Target, DUF551 domain-containing protein from Eikenella corrodens: MTPEGIERERRAFESWYSRAYLPAAAHGRTFSKYQAGTYRLQHVQDAWQAWQARAAQSEWISVEDRLPEYKNDREQFLIMCQWKREPKTYFYKTSRLLKMLDHIYFDSEPCGADVIYWQPLPAPPTTNPAA
Binder, a nanobody, as it starts: QVQLVESGGGLAQAGGSLRLSCAASGRTSSISLMAWFRQPPGKEREFVAAGYWSDGSTYYADSVKGRFTISRDNAKNTVYLQMNSLKPEDTAVYYCAAFRKPKDSGNNYHAYWGQGTQVTVSS

Here is the predicted structure of the unmutated complex.
Amino acid sequence: MTPEGIERERRAFESWYSRAYLPAAAHGRTFSKYQAGTYRLQHVQDAWQAWQARAAQSEWISVEDRLPEYKNDREQFLIMCQWKREPKTYFYKTSRLLKMLDHIYFDSEPCGADVIYWQPLPAPPTTNPAA
Amino acid sequence: QVQLVESGGGLAQAGGSLRLSCAASGRTSSISLMAWFRQPPGKEREFVAAGYWSDGSTYYADSVKGRFTISRDNAKNTVYLQMNSLKPEDTAVYYCAAFRKPKDSGNNYHAYWGQGTQVTVSS
């Protein structure tokens, strides 16, 4: 990923982090960094590393280019959906593949949206969940 | 992209008839199949009828065979569902679907869905 791409991802991460943790993360020092670019707050740095690892793991694949191989009706995928009435508005969800006759397709849900991209689900975190 | 718009839903009495239409627009050149699905209240979406674009063959769920007929007008990129001998069990939101083959896809298809049209059959 280029330096410009990293900065684009960093802006997206900080925007997301602020929305997700707004009361706790709204302070002006939340995203302060050492000179080398590492966040000073360890929990912010850990979240940024997880964000980067997830982003590097898979690229979005256009449903117009290809769909995943069908293995069963339980395998889950991350899908990106576009609202028909608000085409600049997107949302994300999980979905599975279904089969009708010889046609394999994503299990569609909101009647007002189309699937436009997909990727495999991210690998689960490797850290011990008992903490 | 393919846009689908359903119409023709409404209220019917048991034993009555309705005709649903689904107009397709956009990138319709590689549609392989168009289909009707329905979602009854509180239930999952279920298959109703399908029509293959290549040879015109049709397929129906057992619950609608002999009562429903799928047809198309290629000049208008429109598929129809003629629903006869309606039953209260046919009450559902009916969705049109178009299945289009991606560039690098074997037997996998992308489904485009309409917004749905309500059909209500009273006893």

DUF stands for "domain of unknown function". Numbering runs sequentially along each chain shown. Every structure and outcome here is computed; no laboratory measurement of binding stands behind any of them.

The site on the target combines strand residues (Met100, His103 to Phe106, Asp114, Val115) with loops around Val63 to Leu67, Leu101 to Asp102 and Asp107 to Pro110. It offers greasy and aromatic patches beside acidic Glu64, Asp65 and Asp102. In the starting model, the binder's CDR3 covers most of it. Ser32 and Leu33 of CDR1 meet target His103, and Tyr52 and Tyr59 of CDR2 reach target Leu101.

At each step, two substitutions go into the working design together. They are kept only if the new version is predicted to bind better.

How does predicted binding shift, if at all, when R100G and Y109A enter CDR3 of the starting design? Arg100 forms a salt bridge with target Glu64. Tyr109 lies against target His103 and pairs backbone to backbone with Ile104.
Result: It is not predicted to shift, so the working design stays as it is. Gly100 has no lasting contact, and Ala109 only grazes Leu67, His103 and Ile104. Elsewhere, binder Glu44 gains a salt bridge with target Arg96, and Leu33 and Phe37 gain nonpolar contacts. These may offset the losses.

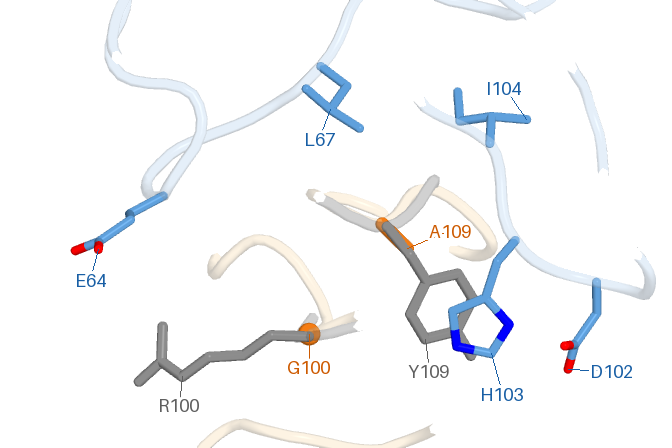
Close-up of R100G and Y109A, with the old side chains gray, the new ones orange and target residues, including Glu64, His103 and Ile104, blue. Only one of the repeated predictions is pictured each time, with dashes for its possible hydrogen bonds; the text goes by what most predictions agree on, which may be fewer bonds.

If D104T and S105P go into CDR3, is the complex with the target more or less stable? Asp104 pairs through its backbone with target Asp65, and Ser105 merely brushes that same residue.
Result: About equally stable, by prediction, and the working design is unchanged. Thr104 keeps the backbone pairing, and its side chain adds a hydrogen bond to the backbone of Asp65. Pro105 has no steady contact. The small gain at 104 probably counts for little because the main pairing was already there.

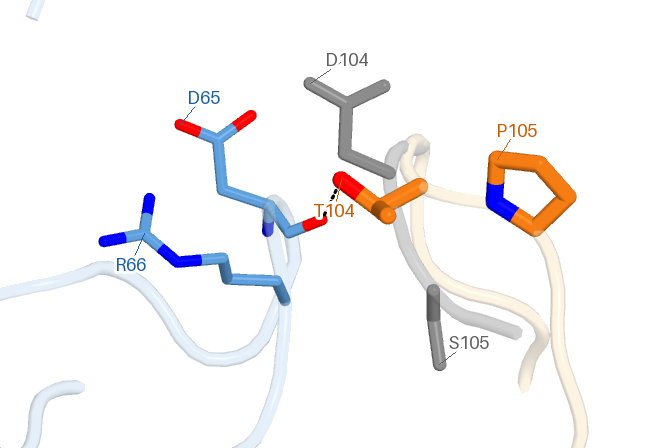
Close-up of D104T and S105P beside target residues Asp65 and Arg66.

Would ordering N108G with A111L give a better binder than the working design? Asn108, in CDR3, rests on target Leu67 and Ile104 and hydrogen-bonds to the backbone of Pro68. Ala111, near the end of the same loop, sits against target Tyr105.
Result: Yes, a better binder is predicted, and both substitutions are carried forward. Gly108 gives up the hydrogen bond and keeps only slight contact with Leu67 and Ile104. Leu111 still sits against Tyr105, and its larger nonpolar side chain probably suits that aromatic ring better than Ala does. The two changes came together, so neither can claim the gain.

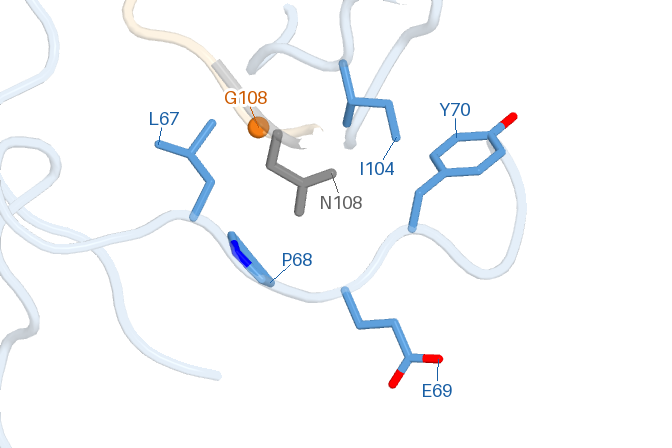
Close-up of N108G, with target residues Leu67, Pro68 and Ile104 among those drawn.

How does predicted binding shift with K103N and G108D? In the working design, Lys103 pairs through its backbone with target Glu64 and forms a salt bridge with Asp65. Gly108 lies lightly by Leu67 and Ile104.
Result: It shifts sharply downward, by prediction, and neither substitution is kept. The model no longer settles on a trustworthy arrangement, so no new contacts can be read. One plausible reason is charge: Asn103 gives up the positive group facing Asp65, while Asp108 brings a negative one to a largely nonpolar spot.

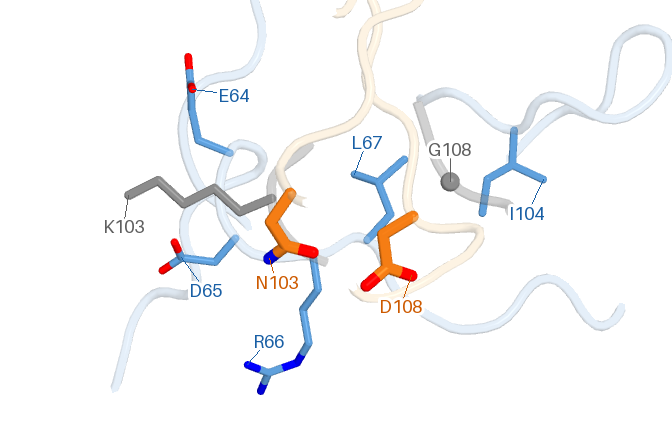
Close-up of K103N and G108D, with target residues Glu64, Asp65, Leu67 and Ile104 among those drawn.

If Y52T and D104E go in, is the complex more or less stable? Tyr52, in CDR2, lies against target Leu101, Asp102 and His103 and hydrogen-bonds to Asp102. Asp104 pairs through its backbone with Asp65.
Result: Less stable, by prediction, and the working design stands. Thr52 loses all steady contact. Glu104 keeps the backbone pairing and gains a salt bridge with target Arg66, as opposite charges would allow. That gain does not rescue the pair, and the contacts do not show which substitution is to blame.

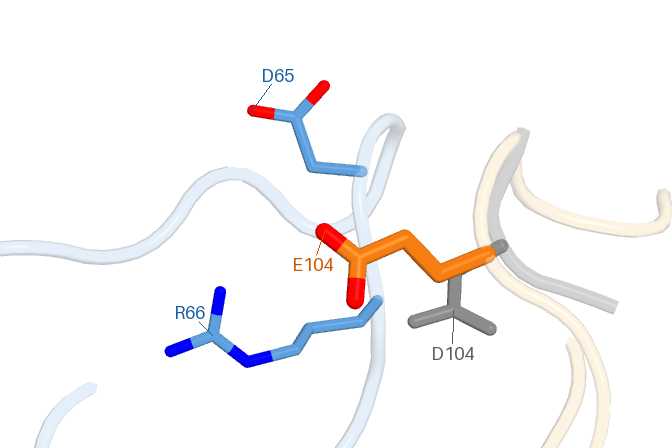
Close-up of D104E beside target residues Asp65 and Arg66.

Would ordering D104G with H110I give a better binder? Asp104 still pairs with the backbone of target Asp65. His110, also in CDR3, touches Val63 and Glu64 and hydrogen-bonds to the backbone of both.
Result: Yes, a far better binder is predicted, and both substitutions join the working design. Gly104 now pairs backbone to backbone with Glu64. Ile110 drops the hydrogen bonds but keeps its contact with Val63 and Glu64. A nonpolar side chain probably suits Val63 better than polar His, though the share owed to Gly104 is unknown.

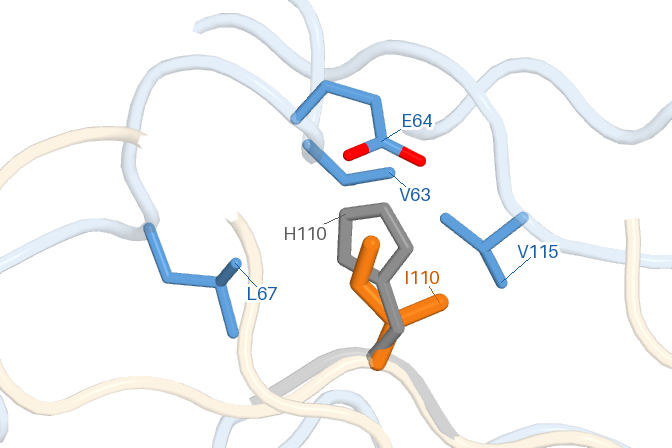
Close-up of H110I, with target residues Val63, Glu64, Leu67 and Val115.

How does predicted binding shift with S32Q and Y59I? Ser32, in CDR1, touches target His103 and hydrogen-bonds to it. Tyr59, in CDR2, lies against Leu101.
Result: It shifts strongly downward, by prediction, and both are dropped. Gln32 has no steady contact, while Ile59 still covers Leu101. Nearby, Leu33 leaves Leu101 and Tyr52 loses Asp102. The longer Gln may simply fit less well than small Ser beside His103, but the pairing leaves this unproven.

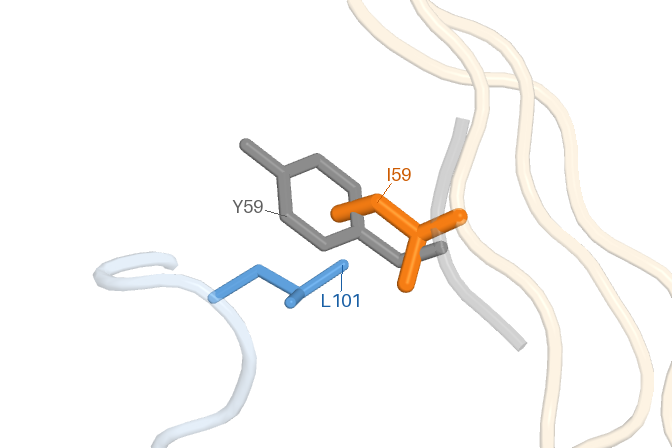
Close-up of Y59I beside target residue Leu101.

If S30G and Y52R go in, is the complex more or less stable? Ser30, in CDR1, has no steady contact with the target. Tyr52 touches Leu101, Asp102 and His103, with a hydrogen bond to Asp102.
Result: About equally stable, by prediction, so the working design is unchanged. Gly30 also makes no steady contact. Arg52 replaces the broad contact of Tyr with a salt bridge to Asp102, a natural match of opposite charges that may make up for what is lost.

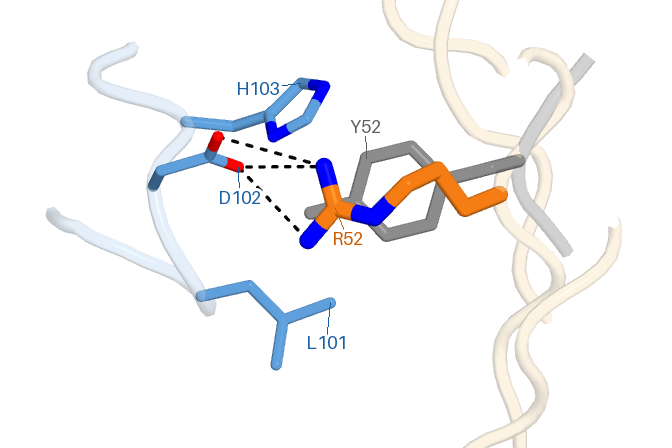
Close-up of Y52R beside target residues Leu101, Asp102 and His103.

Would ordering Y52R with K103R give a better binder? Tyr52 has the contacts just described, and Lys103 now only grazes target Glu64.
Result: No, an equivalent binder is predicted, and neither substitution is adopted. Arg52 again forms its salt bridge with Asp102. Arg103 hydrogen-bonds to Glu64 through its backbone. Lys and Arg are both positive, so little change at 103 is unsurprising beside an acidic residue.

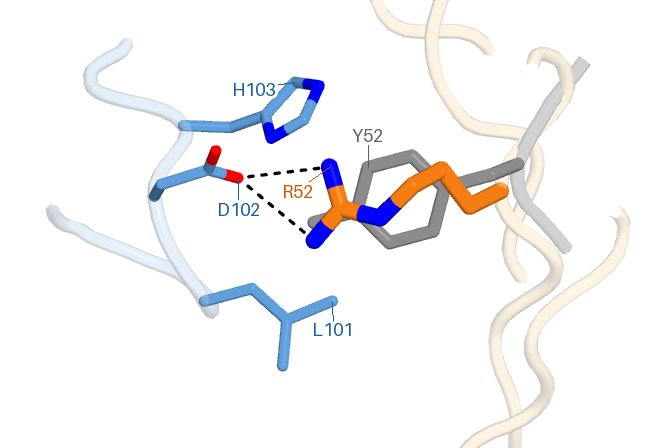
Close-up of Y52R, tried here with K103R, beside target residues Leu101, Asp102 and His103.

How does predicted binding shift with P102S and L111N? Pro102, in CDR3, lies against target Glu64, and Leu111 covers Tyr105.
Result: It shifts downward, by prediction, and the working design stays. Ser102 hydrogen-bonds to the backbone of Val63, Glu64 and Arg66. Asn111 still touches Tyr105 and hydrogen-bonds to Ser108 and to the backbone of Phe106. Yet Ser32 loses His103, and Leu33 loses Leu101. Polar Asn probably offers Tyr105 a poorer nonpolar surface than Leu, though the cost of P102S is not separated.

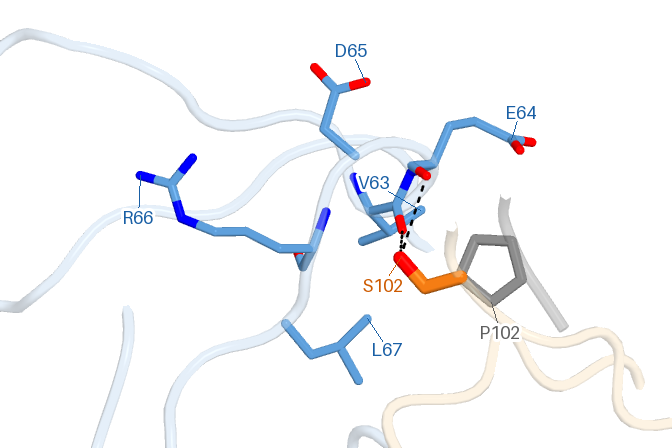
Close-up of P102S, with target residues Val63, Glu64, Asp65 and Arg66 among those drawn.

If G104D and G108N go in, is the complex more or less stable? Gly104 pairs through its backbone with target Glu64, and Gly108 sits lightly by Leu67 and Ile104.
Result: Far less stable, by prediction, and both glycines stay. These substitutions restore the starting residues at the two positions. Asn108 recovers its contacts with Leu67 and Ile104 and its hydrogen bond to the backbone of Pro68, but Asp104 has no steady contact. A negative side chain near Glu64 and Asp65 may be part of the cost.

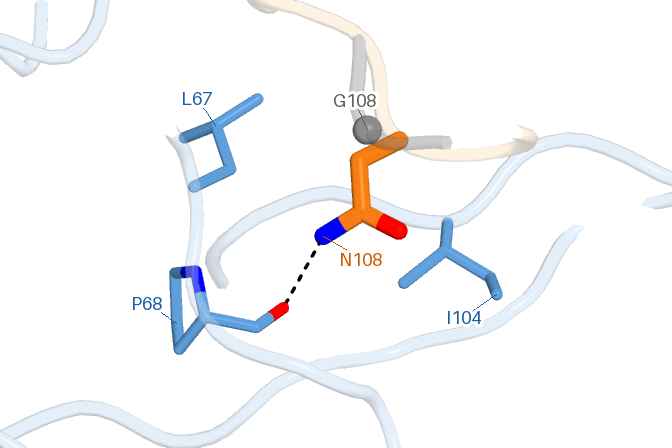
Close-up of G108N beside target residues Leu67, Pro68 and Ile104.

Would ordering G104A with Y109F give a better binder? Gly104 pairs with Glu64 as before. Tyr109 lies against His103 and pairs through its backbone with Ile104.
Result: No, a worse binder is predicted, and the working design stands. Phe109 keeps both of Tyr109's contacts. Ala104 pairs with Asp65 instead of Glu64 and touches Arg66, while binder Trp113 loses its hydrogen bond to the backbone of Ser108. The contacts do not settle which substitution does the harm.

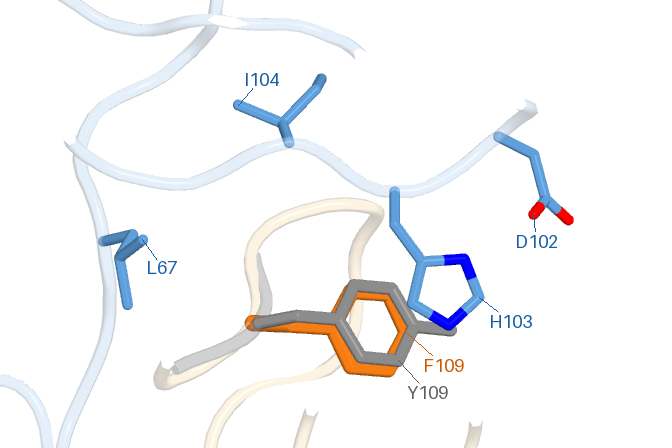
Close-up of Y109F beside target residues Leu67, Asp102, His103 and Ile104.

How does predicted binding shift with K103P and G108L? Lys103 only grazes Glu64, and Gly108 has light contact with Leu67 and Ile104.
Result: It shifts downward, by prediction, and neither is kept. Pro103 has no steady contact. Leu108 reaches Leu67, Pro68, Leu97 and Ile104, a sensible nonpolar match that still brings no gain. Meanwhile, framework Arg45 loses its hydrogen bond to the backbone of Ser108. The contacts alone do not explain the result.

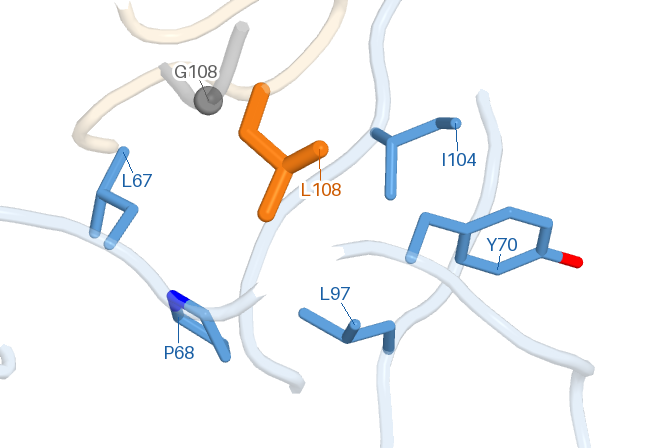
Close-up of G108L, with target residues Leu67, Pro68, Leu97 and Ile104 among those drawn.

If Y52V and Y59F go in, is the complex more or less stable? Tyr52 touches Leu101, Asp102 and His103, and Tyr59 covers Leu101.
Result: About equally stable, by prediction, so the working design is unchanged. Val52 has no steady contact, while Phe59 still covers Leu101. Phe keeps the aromatic ring and loses only the hydroxyl, which probably explains why its contact survives. The contacts lost at 52 seem to matter little here.

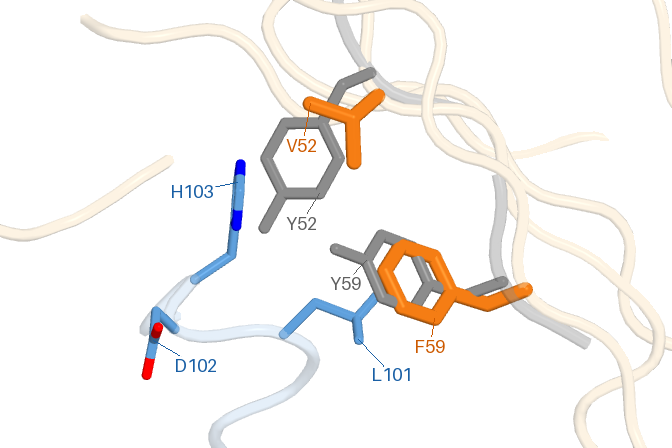
Close-up of Y52V and Y59F beside target residues Leu101, Asp102 and His103.

Would ordering L33P with L111R give a better binder? Leu33, in CDR1, lies against Leu101 and His103, and Leu111 covers Tyr105.
Result: No, a far worse binder is predicted, and both leucines stay. Pro33 keeps His103 but loses Leu101. Arg111 still touches Tyr105 and hydrogen-bonds to Ser108 and to the backbone of Phe106. As with Asn at 111, added hydrogen bonds do not bring a gain; a charged side chain is probably a poor substitute for nonpolar Leu, though L33P may share the blame.

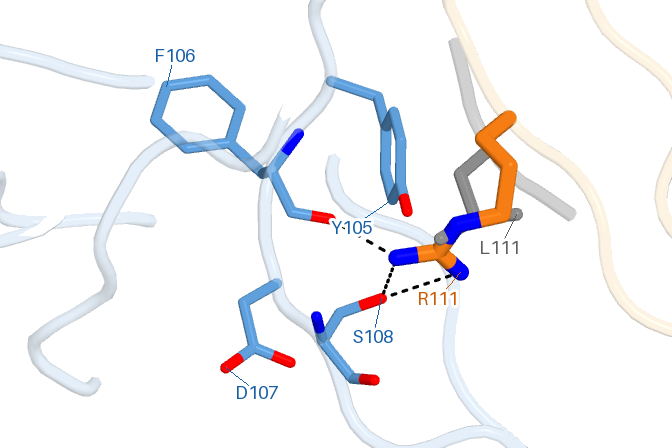
Close-up of L111R beside target residues Tyr105, Phe106, Asp107 and Ser108.

How does predicted binding shift with Y109L and Y112N? Tyr109 has its contacts with His103 and Ile104, and Tyr112, at the end of CDR3, lies against Asp114.
Result: It shifts strongly downward, by prediction, and neither is adopted. The whole binder moves on the target. Leu109 turns up against Val63 and Leu67, and Asn112 hydrogen-bonds to Lys84. Contacts from Arg27 and Pro102 to Glu64, and from Ser32 to His103, weaken or vanish. Losing two aromatic side chains at once probably undermines the original placement.

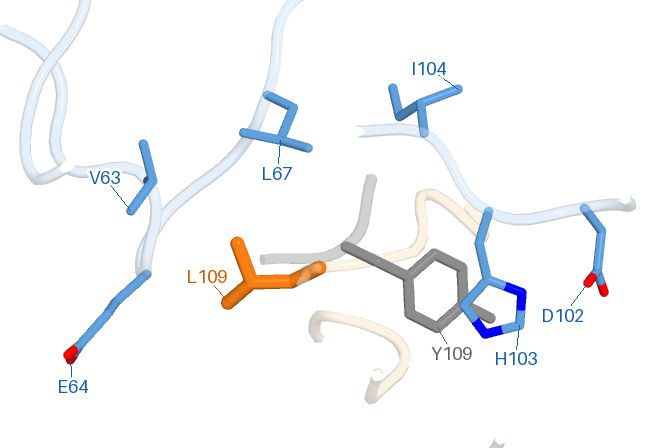
Close-up of Y109L, with target residues Val63, Leu67, His103 and Ile104 among those drawn.

The best design overall is therefore the one carrying N108G, A111L, D104G and H110I, predicted to bind far better than the start: QVQLVESGGGLAQAGGSLRLSCAASGRTSSISLMAWFRQPPGKEREFVAAGYWSDGSTYYADSVKGRFTISRDNAKNTVYLQMNSLKPEDTAVYYCAAFRKPKGSGNGYILYWGQGTQVTVSS

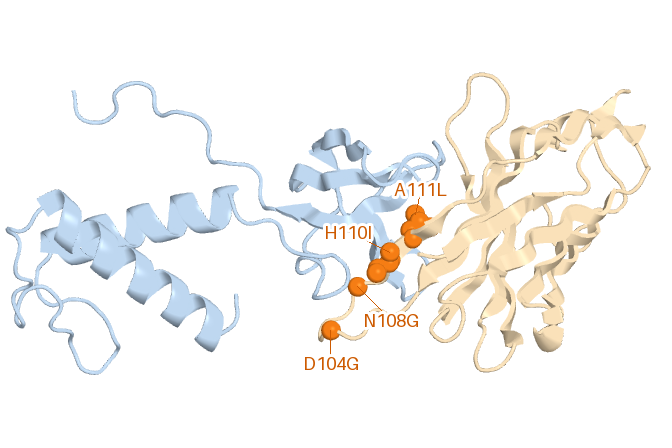
The whole final complex, with the target pale blue, the binder pale orange and the side chains that differ from the start shown as orange spheres.

What does this target want from a binder? The predictions favor a CDR3 that is nonpolar where it meets Val63 and Tyr105: Ile at 110 and Leu at 111. Asn and Arg at 111 both come with losses despite extra hydrogen bonds. Gly is favored at 104 and 108. Every replacement of either glycine accompanies a decline, even when it adds contacts, but always alongside a second substitution.

Around this core, the predictions favor keeping Tyr109 and Tyr112, although Ala at 109 was tolerated in the starting design. They also favor Ser32 and Leu33 near His103, and an aromatic residue at 59 over Leu101. Position 52 is more forgiving: Arg and Val look equivalent to Tyr, and Thr was tested only beside D104E. At 103, a positive side chain, Lys or Arg, is the safer choice near Glu64 and Asp65.

What is best avoided is an acidic side chain at 104 or 108, a polar or charged one at 111, and the habit of counting hydrogen bonds as proof of improvement. Because substitutions came in pairs, these remain leanings to test singly.